User: Which surface of the target, a DUF4160 domain-containing protein from Spirochaetales, does this nanobody cover?

Target: MPQIFSIGGYVIYFWSDEGEPKEPVHVHVAQGKPQKNGTKIWITKSMHCIVAHNKSKIPMHILNDIMSVIEIRAPYICSEWQKHFEGISFYC

Starting nanobody: DVQLQASGGGSVQAGGSLRLSCVASQNPSLLDLLGWYRQVPGSQRERVALIFDDITILAGSVEGRFTISRDNAKNSIYLQMNNLKPEDSAVYYCRALKRSYYWGQGTQVTVSS

Here is the predicted structure of the unmutated complex.
Amino acid sequence: MPQIFSIGGYVIYFWSDEGEPKEPVHVHVAQGKPQKNGTKIWITKSMHCIVAHNKSKIPMHILNDIMSVIEIRAPYICSEWQKHFEGISFYC
Amino acid sequence: DVQLQASGGGSVQAGGSLRLSCVASQNPSLLDLLGWYRQVPGSQRERVALIFDDITILAGSVEGRFTISRDNAKNSIYLQMNNLKPEDSAVYYCRALKRSYYWGQGTQVTVSS
Repeated sequence: MPQIFSIGGYVIYFWSDEGEPKEPVHVHVAQGKPQKNGTKIWITKSMHCIVAHNKSKIPMHILNDIMSVIEIRAPYICSEWQKHFEGISFYC
Repeated sequence: DVQLQASGGGSVQAGGSLRLSCVASQNPSLLDLLGWYRQVPGSQRERVALIFDDITILAGSVEGRFTISRDNAKNSIYLQMNNLKPEDSAVYYCRALKRSYYWGQGTQVTVSS
């Protein structure tokens, strides 16, 4: 499971599902360490974030700031995704 | 458990410059998302700038005029404010993220036309 970076006590990561990476590129955000209900964020082809869900209930003010950083790092995230899954698609 | 001390506010004429400082006085080594916010009476605080590692993000209204920087050895962040405009007048707050937000006391910036 690649952890991409940590910020302010939150971890940003994506799961290494068992070889079925059919979803568009996304990351999870969780406080402390990776969790089943980690907040899910789509990365669009224009390198912007869309909240898929916020099941871990991160306060939106915090999540918005974290997403601003994720957007800056989105090209790197997409590169790591493509390397890991040998392919990439975007939610939009 | 994070304390922040902001300073450097004051009064200037439009076109002038100010430099704000914010020092974390306890447990600063775990702070990695820091920022500046500002507030005019009757409005919500608005984000002015963020800094994380080598990434800086500025609000569109201040881009090209303000610069955020960090000195990790001094556990400090700075906001250099150039070409100040009357609409930049506000109380400026620094803030750190450590699971939750921690806010410094505000410092007043007043820009006269």

Expert: It covers a helical stretch from His61 to Arg73, the neighbouring strand and loop from Phe5 to Tyr10, and Gln31. All structures and binding effects here come from computation rather than experiment. Numbering runs sequentially along each chain, not by an antibody scheme.

Every change is in the binder, and the residues it touches are the target's. Each variant is compared with the template, the best design so far.

User: What does F52I/Y101L do?

Expert: The binder's Phe52, in CDR2, rests on the target's Phe5, Ile7 and Val69. Tyr101, in CDR3, lies against His61 and Ile62 and hydrogen-bonds to their backbone and to Asp65. The variant ranks far lower. Ile52 misses Phe5, and Leu101 keeps the packing without the hydrogen bonds. Either loss could contribute.

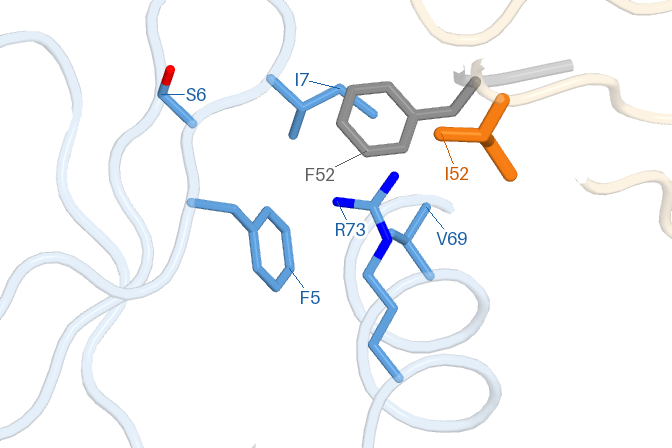
F52I beside the target's Phe5, Ile7 and Val69, with the old side chain gray, the new one orange and target residues blue. Each close-up shows one of several predicted models, with close polar atoms joined by dashes; a bond that most other predictions lack is treated as absent in the text.

User: And L50V/D53G?

Expert: In CDR2, Leu50 leans on the target's Asp65, while Asp53 forms a salt bridge with Arg73. This pair is predicted to impair binding severely. Neither replacement holds a steady contact: valine is probably too short, and glycine has no charge to offer.

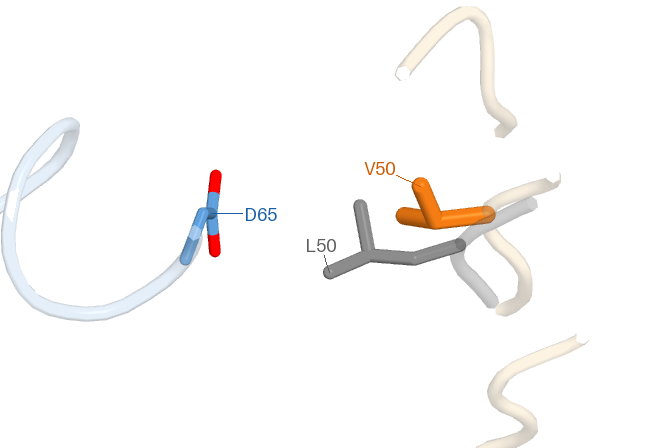
L50V near the target's Asp65.

User: What about F52L/R95K?

Expert: Phe52 covers the hydrophobic patch around the target's Ile7, and CDR3's Arg95 pairs with Asp65. The result is a poorer predicted binder. Lys95 preserves the salt bridge, but Leu52 loses Phe5, suggesting that a branched side chain cannot cover what the ring does.

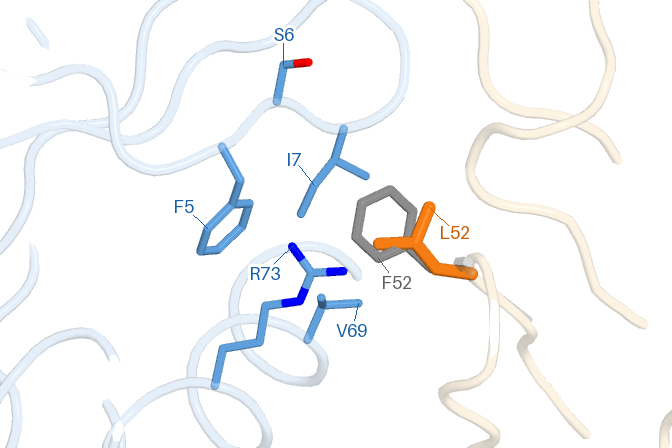
F52L with the target's Phe5, Ile7 and Val69.

User: How does L50H/R99N fare?

Expert: Leu50 touches the target's Asp65. Arg99, in CDR3, rests on Gln31 and uses its backbone to hydrogen-bond with Gly8 and Tyr10. The variant ranks lower. Asn99 retains all of that and adds a hydrogen bond to Gln31. His50, however, only grazes Ser68, and the binder's framework residues Tyr37 and Arg47 lose hydrogen bonds to Asp65 and Ser68. Histidine is therefore the likelier cause.

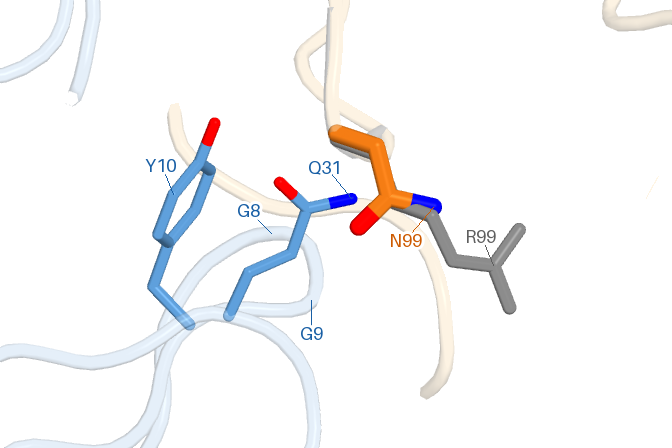
R99N with the target's Gly8, Tyr10 and Gln31.

User: What happens with F52V/Y101I?

Expert: Phe52 spans the target's strand and helix, and Tyr101 sits against His61 and Ile62. Binding is predicted to be weaker. Val52 reaches only Val69, Ile101 packs without hydrogen bonding, and the binder's Arg99 lets go of Tyr10 and Gln31. The smaller side chains probably leave the surface less well covered.

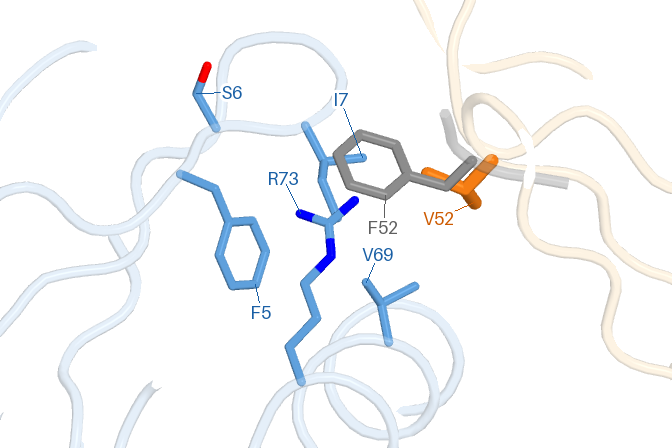
F52V with the target's Phe5, Ile7 and Val69.

User: And D32Q/F52I?

Expert: Asp32, in CDR1, hydrogen-bonds to the backbone of the target's Gly8, and Phe52 covers the adjacent hydrophobic patch. This variant ranks far lower. The model cannot place it on the target with confidence, so there are no contacts to explain why.

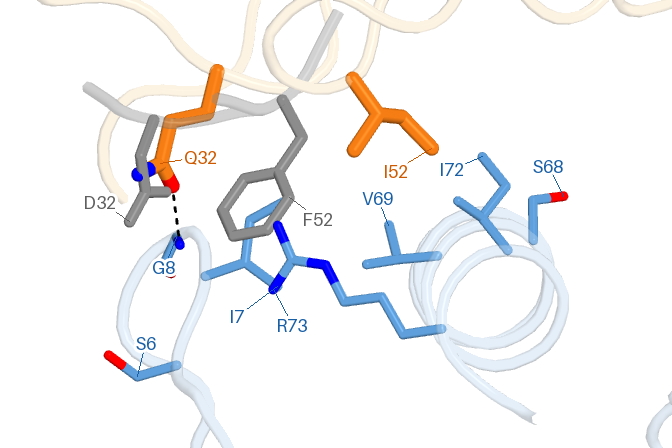
F52I and D32Q near the target's Ile7, Gly8 and Val69.

User: What does L31T/R99G do?

Expert: Leu31, in CDR1, has no steady contact. Arg99 bonds through its backbone to the target's Gly8 and Tyr10 and rests on Gln31. The pair is predicted to improve binding, so this becomes the template. Gly99 keeps the backbone bonds, suggesting that arginine's side chain is dispensable, while Thr31 makes no steady contact in this model. The contacts do not explain the gain or show which change supplies it.

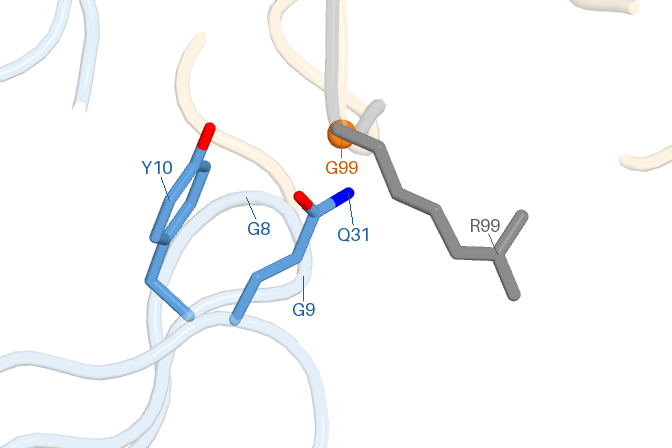
R99G with the target's Gly8, Tyr10 and Gln31.

User: How about F52Y/I57F?

Expert: In this template, Phe52 touches the target's Ser6 as well as Phe5, Ile7 and Val69. Ile57, in CDR2, lies on Ser68, Val69 and Ile72. The variant is a poorer predicted binder. Tyr52 gains a hydrogen bond to Ser6's backbone but loses Phe5, and Phe57 keeps the same partners. The salt bridge from the binder's Asp53 to Arg73 also disappears, so the added bulk may displace CDR2.

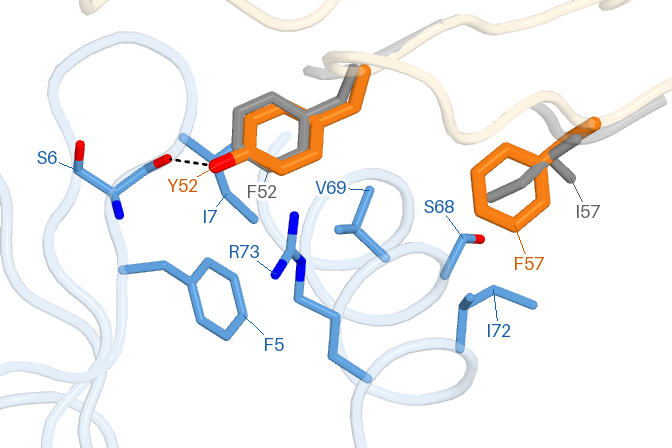
F52Y and I57F with the target's Phe5, Ser6, Val69, Ile72 and Arg73.

User: And L33Q/Y101I?

Expert: Leu33, in CDR1, sits against the target's Ile7 and Asp65, while Tyr101 hydrogen-bonds to Asp65 and His61's backbone. Together the changes are predicted to impair binding. Gln33 stays on Ile7 and bonds to Asp65's backbone, whereas Ile101 only packs on His61 and Ile62. A polar amide beside Ile7 may be costly, as may a purely hydrophobic residue at 101.

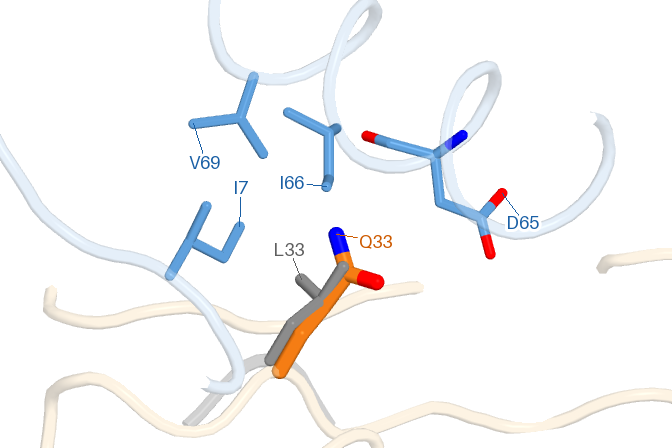
L33Q with the target's Ile7 and Asp65.

User: What comes of D53E/Y101E?

Expert: Asp53 pairs with the target's Arg73. Tyr101 lies on His61 and Ile62, with hydrogen bonds to Asp65 and His61's backbone. The variant ranks higher and becomes the template, carrying Thr31 and Gly99 with it. Glu53 maintains the salt bridge. Glu101 gives up Asp65 but keeps the packing and hydrogen-bonds to His61, and Gly99's backbone bond moves from Tyr10 to the target's Gln31. Glutamate's reach may suit Arg73, and its carboxylate may suit His61, but their shares cannot be separated.

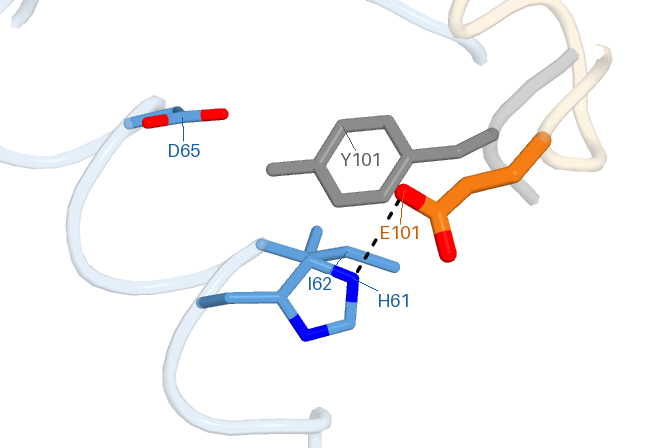
Y101E with the target's His61, Ile62 and Asp65.

User: What about I55L/L97F?

Expert: Ile55, in CDR2, rests on the target's Ile72 and Arg73, and Leu97, in CDR3, fits among Gly8, Tyr10 and Ile62. Predicted binding is much weaker. Both replacements keep the same partners, so the contacts do not account for the drop. Shape may matter, with a ring perhaps crowding position 97.

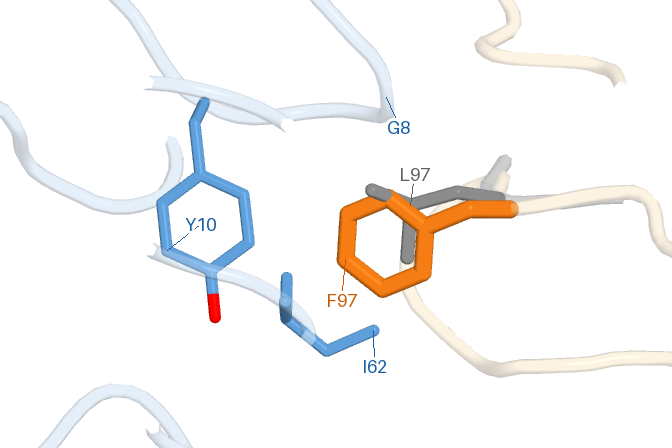
L97F with the target's Gly8, Tyr10 and Ile62.

User: How does L33E/I55P compare?

Expert: Leu33 touches the target's Ile7 and Asp65, and Ile55 covers Ile72 and Arg73. This is a far poorer predicted binder. Glu33 still meets Ile7 but brings a negative charge close to Asp65, while Pro55 merely brushes Ile72. Repulsion and lost packing are both plausible causes.

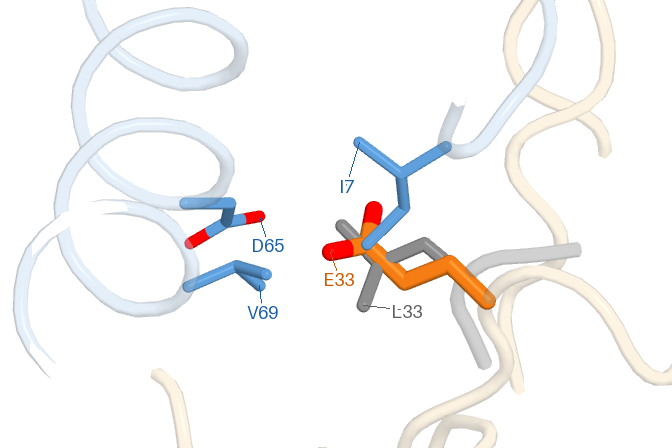
L33E with the target's Ile7 and Asp65.

User: And I57Y/L97V?

Expert: Ile57 lies along the target's Ser68, Val69 and Ile72, and Leu97 reaches Gly8, Tyr10 and Ile62. The variant ranks lower. Tyr57 keeps only Ser68 and Val97 only Gly8. Tyrosine probably fits the helix poorly, while valine seems too short for its hydrophobic partners.

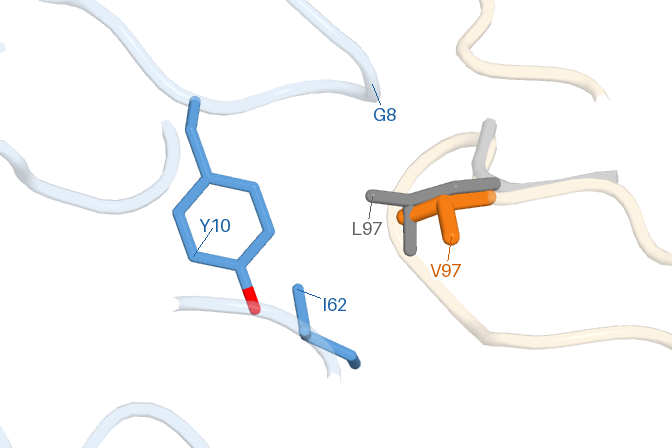
L97V with the target's Gly8, Tyr10 and Ile62.

User: What does T31H/L50I do?

Expert: In the current template, Thr31 touches the target's Ser6 and makes a backbone hydrogen bond with Gly8. Leu50 leans on Asp65. Predicted binding is about the same, and the template stays. His31 loses Ser6 but retains the backbone bond, and Ile50 still reaches Asp65. Both positions seem to allow substitutes that preserve those interactions.

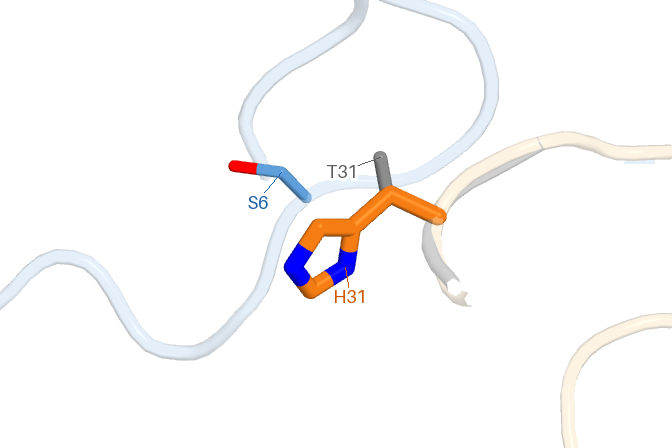
T31H near the target's Ser6.

User: How about T31V/E101N?

Expert: Thr31 meets the target's Ser6 and Gly8, while Glu101 hydrogen-bonds to His61 and lies against it and Ile62. The variant is predicted to bind more weakly. Val31 has no steady contact, although the binder's Asp32 now bonds to Gly8, and Asn101 touches only Ile62. Valine resembles threonine in shape, so the missing hydroxyl may matter, but so may the loss of His61.

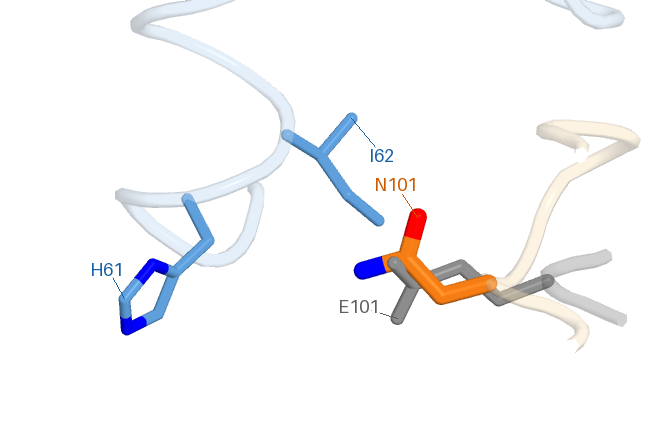
E101N with the target's His61 and Ile62.

User: And T31I/F52E?

Expert: Thr31 sits by the target's Ser6 and Gly8, and Phe52 covers Phe5, Ile7 and Val69. This one ranks lower. Ile31 loses its hold, and Glu52 keeps Ile7 but trades Phe5 and Val69 for a salt bridge with Arg73. That charge pair apparently cannot offset the combined losses.

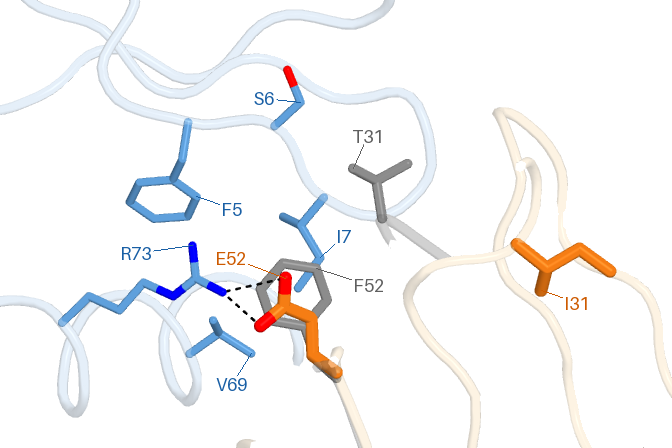
F52E and T31I with the target's Phe5, Ser6, Ile7, Val69 and Arg73.

User: What happens with F52M/I55F?

Expert: Phe52 occupies the patch formed by the target's Phe5, Ile7 and Val69, beside Ile55 on Ile72 and Arg73. The changes are predicted to impair binding. Met52 touches only Ile7, while Phe55 keeps its partners and adds Val69. Nothing takes over Phe5, so a ring at 55 seems no substitute for one at 52.

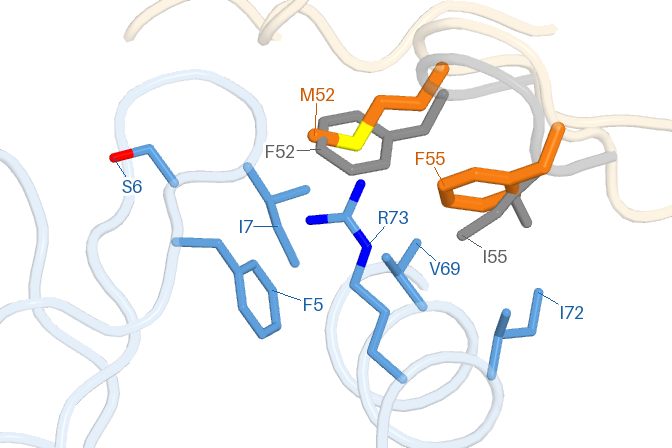
F52M and I55F with the target's Phe5, Ile7, Val69, Ile72 and Arg73.

User: What about T31L/I57T?

Expert: Thr31 contacts the target's Ser6 and Gly8, and Ile57 lies on Ser68, Val69 and Ile72. The result is a poorer predicted binder. Leu31, the starting residue, has no steady contact, and Thr57 only skims Ser68 and Ile72. The binder's Phe52 also slips off Phe5. Threonine is probably too small and polar for this helix face, though the reversion may contribute.

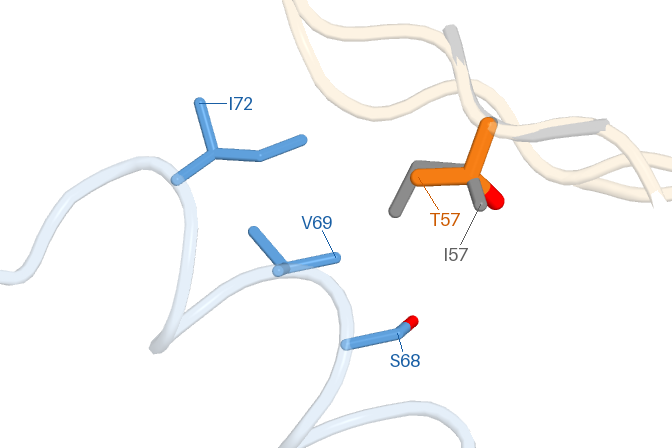
I57T with the target's Ser68, Val69 and Ile72.

User: And L50Y/L97K?

Expert: Leu50 rests on the target's Asp65, and Leu97 sits among Gly8, Tyr10 and Ile62. The variant ranks far lower, and the model finds no reliable placement for it. Crowding at 50 or a buried charge at 97 could be responsible, but that is inference from chemistry alone.

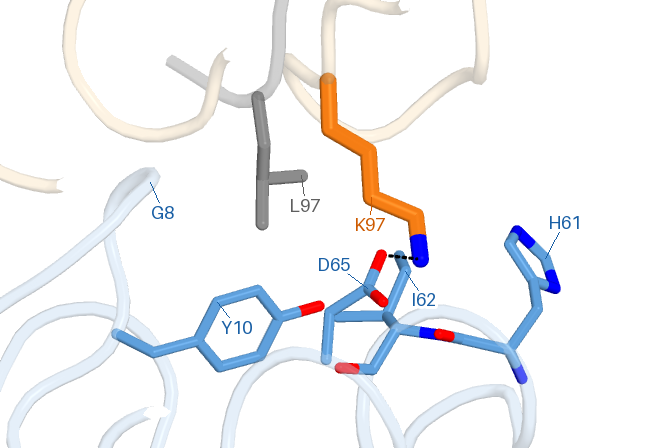
L97K near the target's Gly8, Tyr10 and Ile62.

User: Which design ranks highest overall, and what does this target want from a binder?

Expert: The template carrying L31T/D53E/R99G/Y101E ranks far higher than the starting design, with a confidently predicted interface.

Final nanobody: DVQLQASGGGSVQAGGSLRLSCVASQNPSLTDLLGWYRQVPGSQRERVALIFEDITILAGSVEGRFTISRDNAKNSIYLQMNNLKPEDSAVYYCRALKGSEYWGQGTQVTVSS

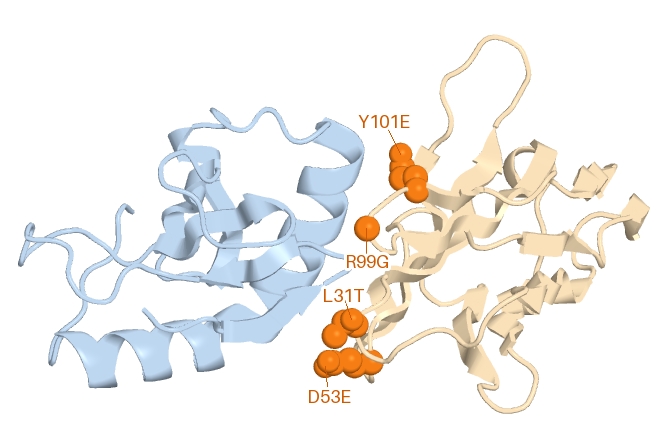
The final complex, with the target pale blue, the binder pale orange and the side chains that differ from the start as orange spheres.

Because the changes come in pairs, preferences at single positions are inferences. The predictions favor a closely fitted hydrophobic centre. The binder's Phe52 covers the target's Phe5, Ile7 and Val69, and every variant replacing it ranks lower. Ile55 and Ile57 lie along the helix around Ile72, Leu97 fits between Tyr10 and Ile62, and Leu33 covers Ile7. Leucine or isoleucine suits position 50.

Around that centre, they favor complementary polar groups. The binder's Arg47 and Arg95 pair with the target's Asp65, and Tyr37 hydrogen-bonds to it, though Tyr37 and Arg47 are never varied. Glu53 meets Arg73, and Glu101 meets His61. The target's Gly8 is held by backbone bonds from position 31, where threonine or histidine serves, and from position 99, where glycine is enough.

The predictions argue against negative charge at binder position 33, close to the target's Asp65, and against aliphatic side chains at 31 or 101. They also disfavor shrinking the hydrophobic residues or swapping the aliphatic ones for bulky rings, and a new hydrogen bond or salt bridge does not appear to repay lost hydrophobic fit.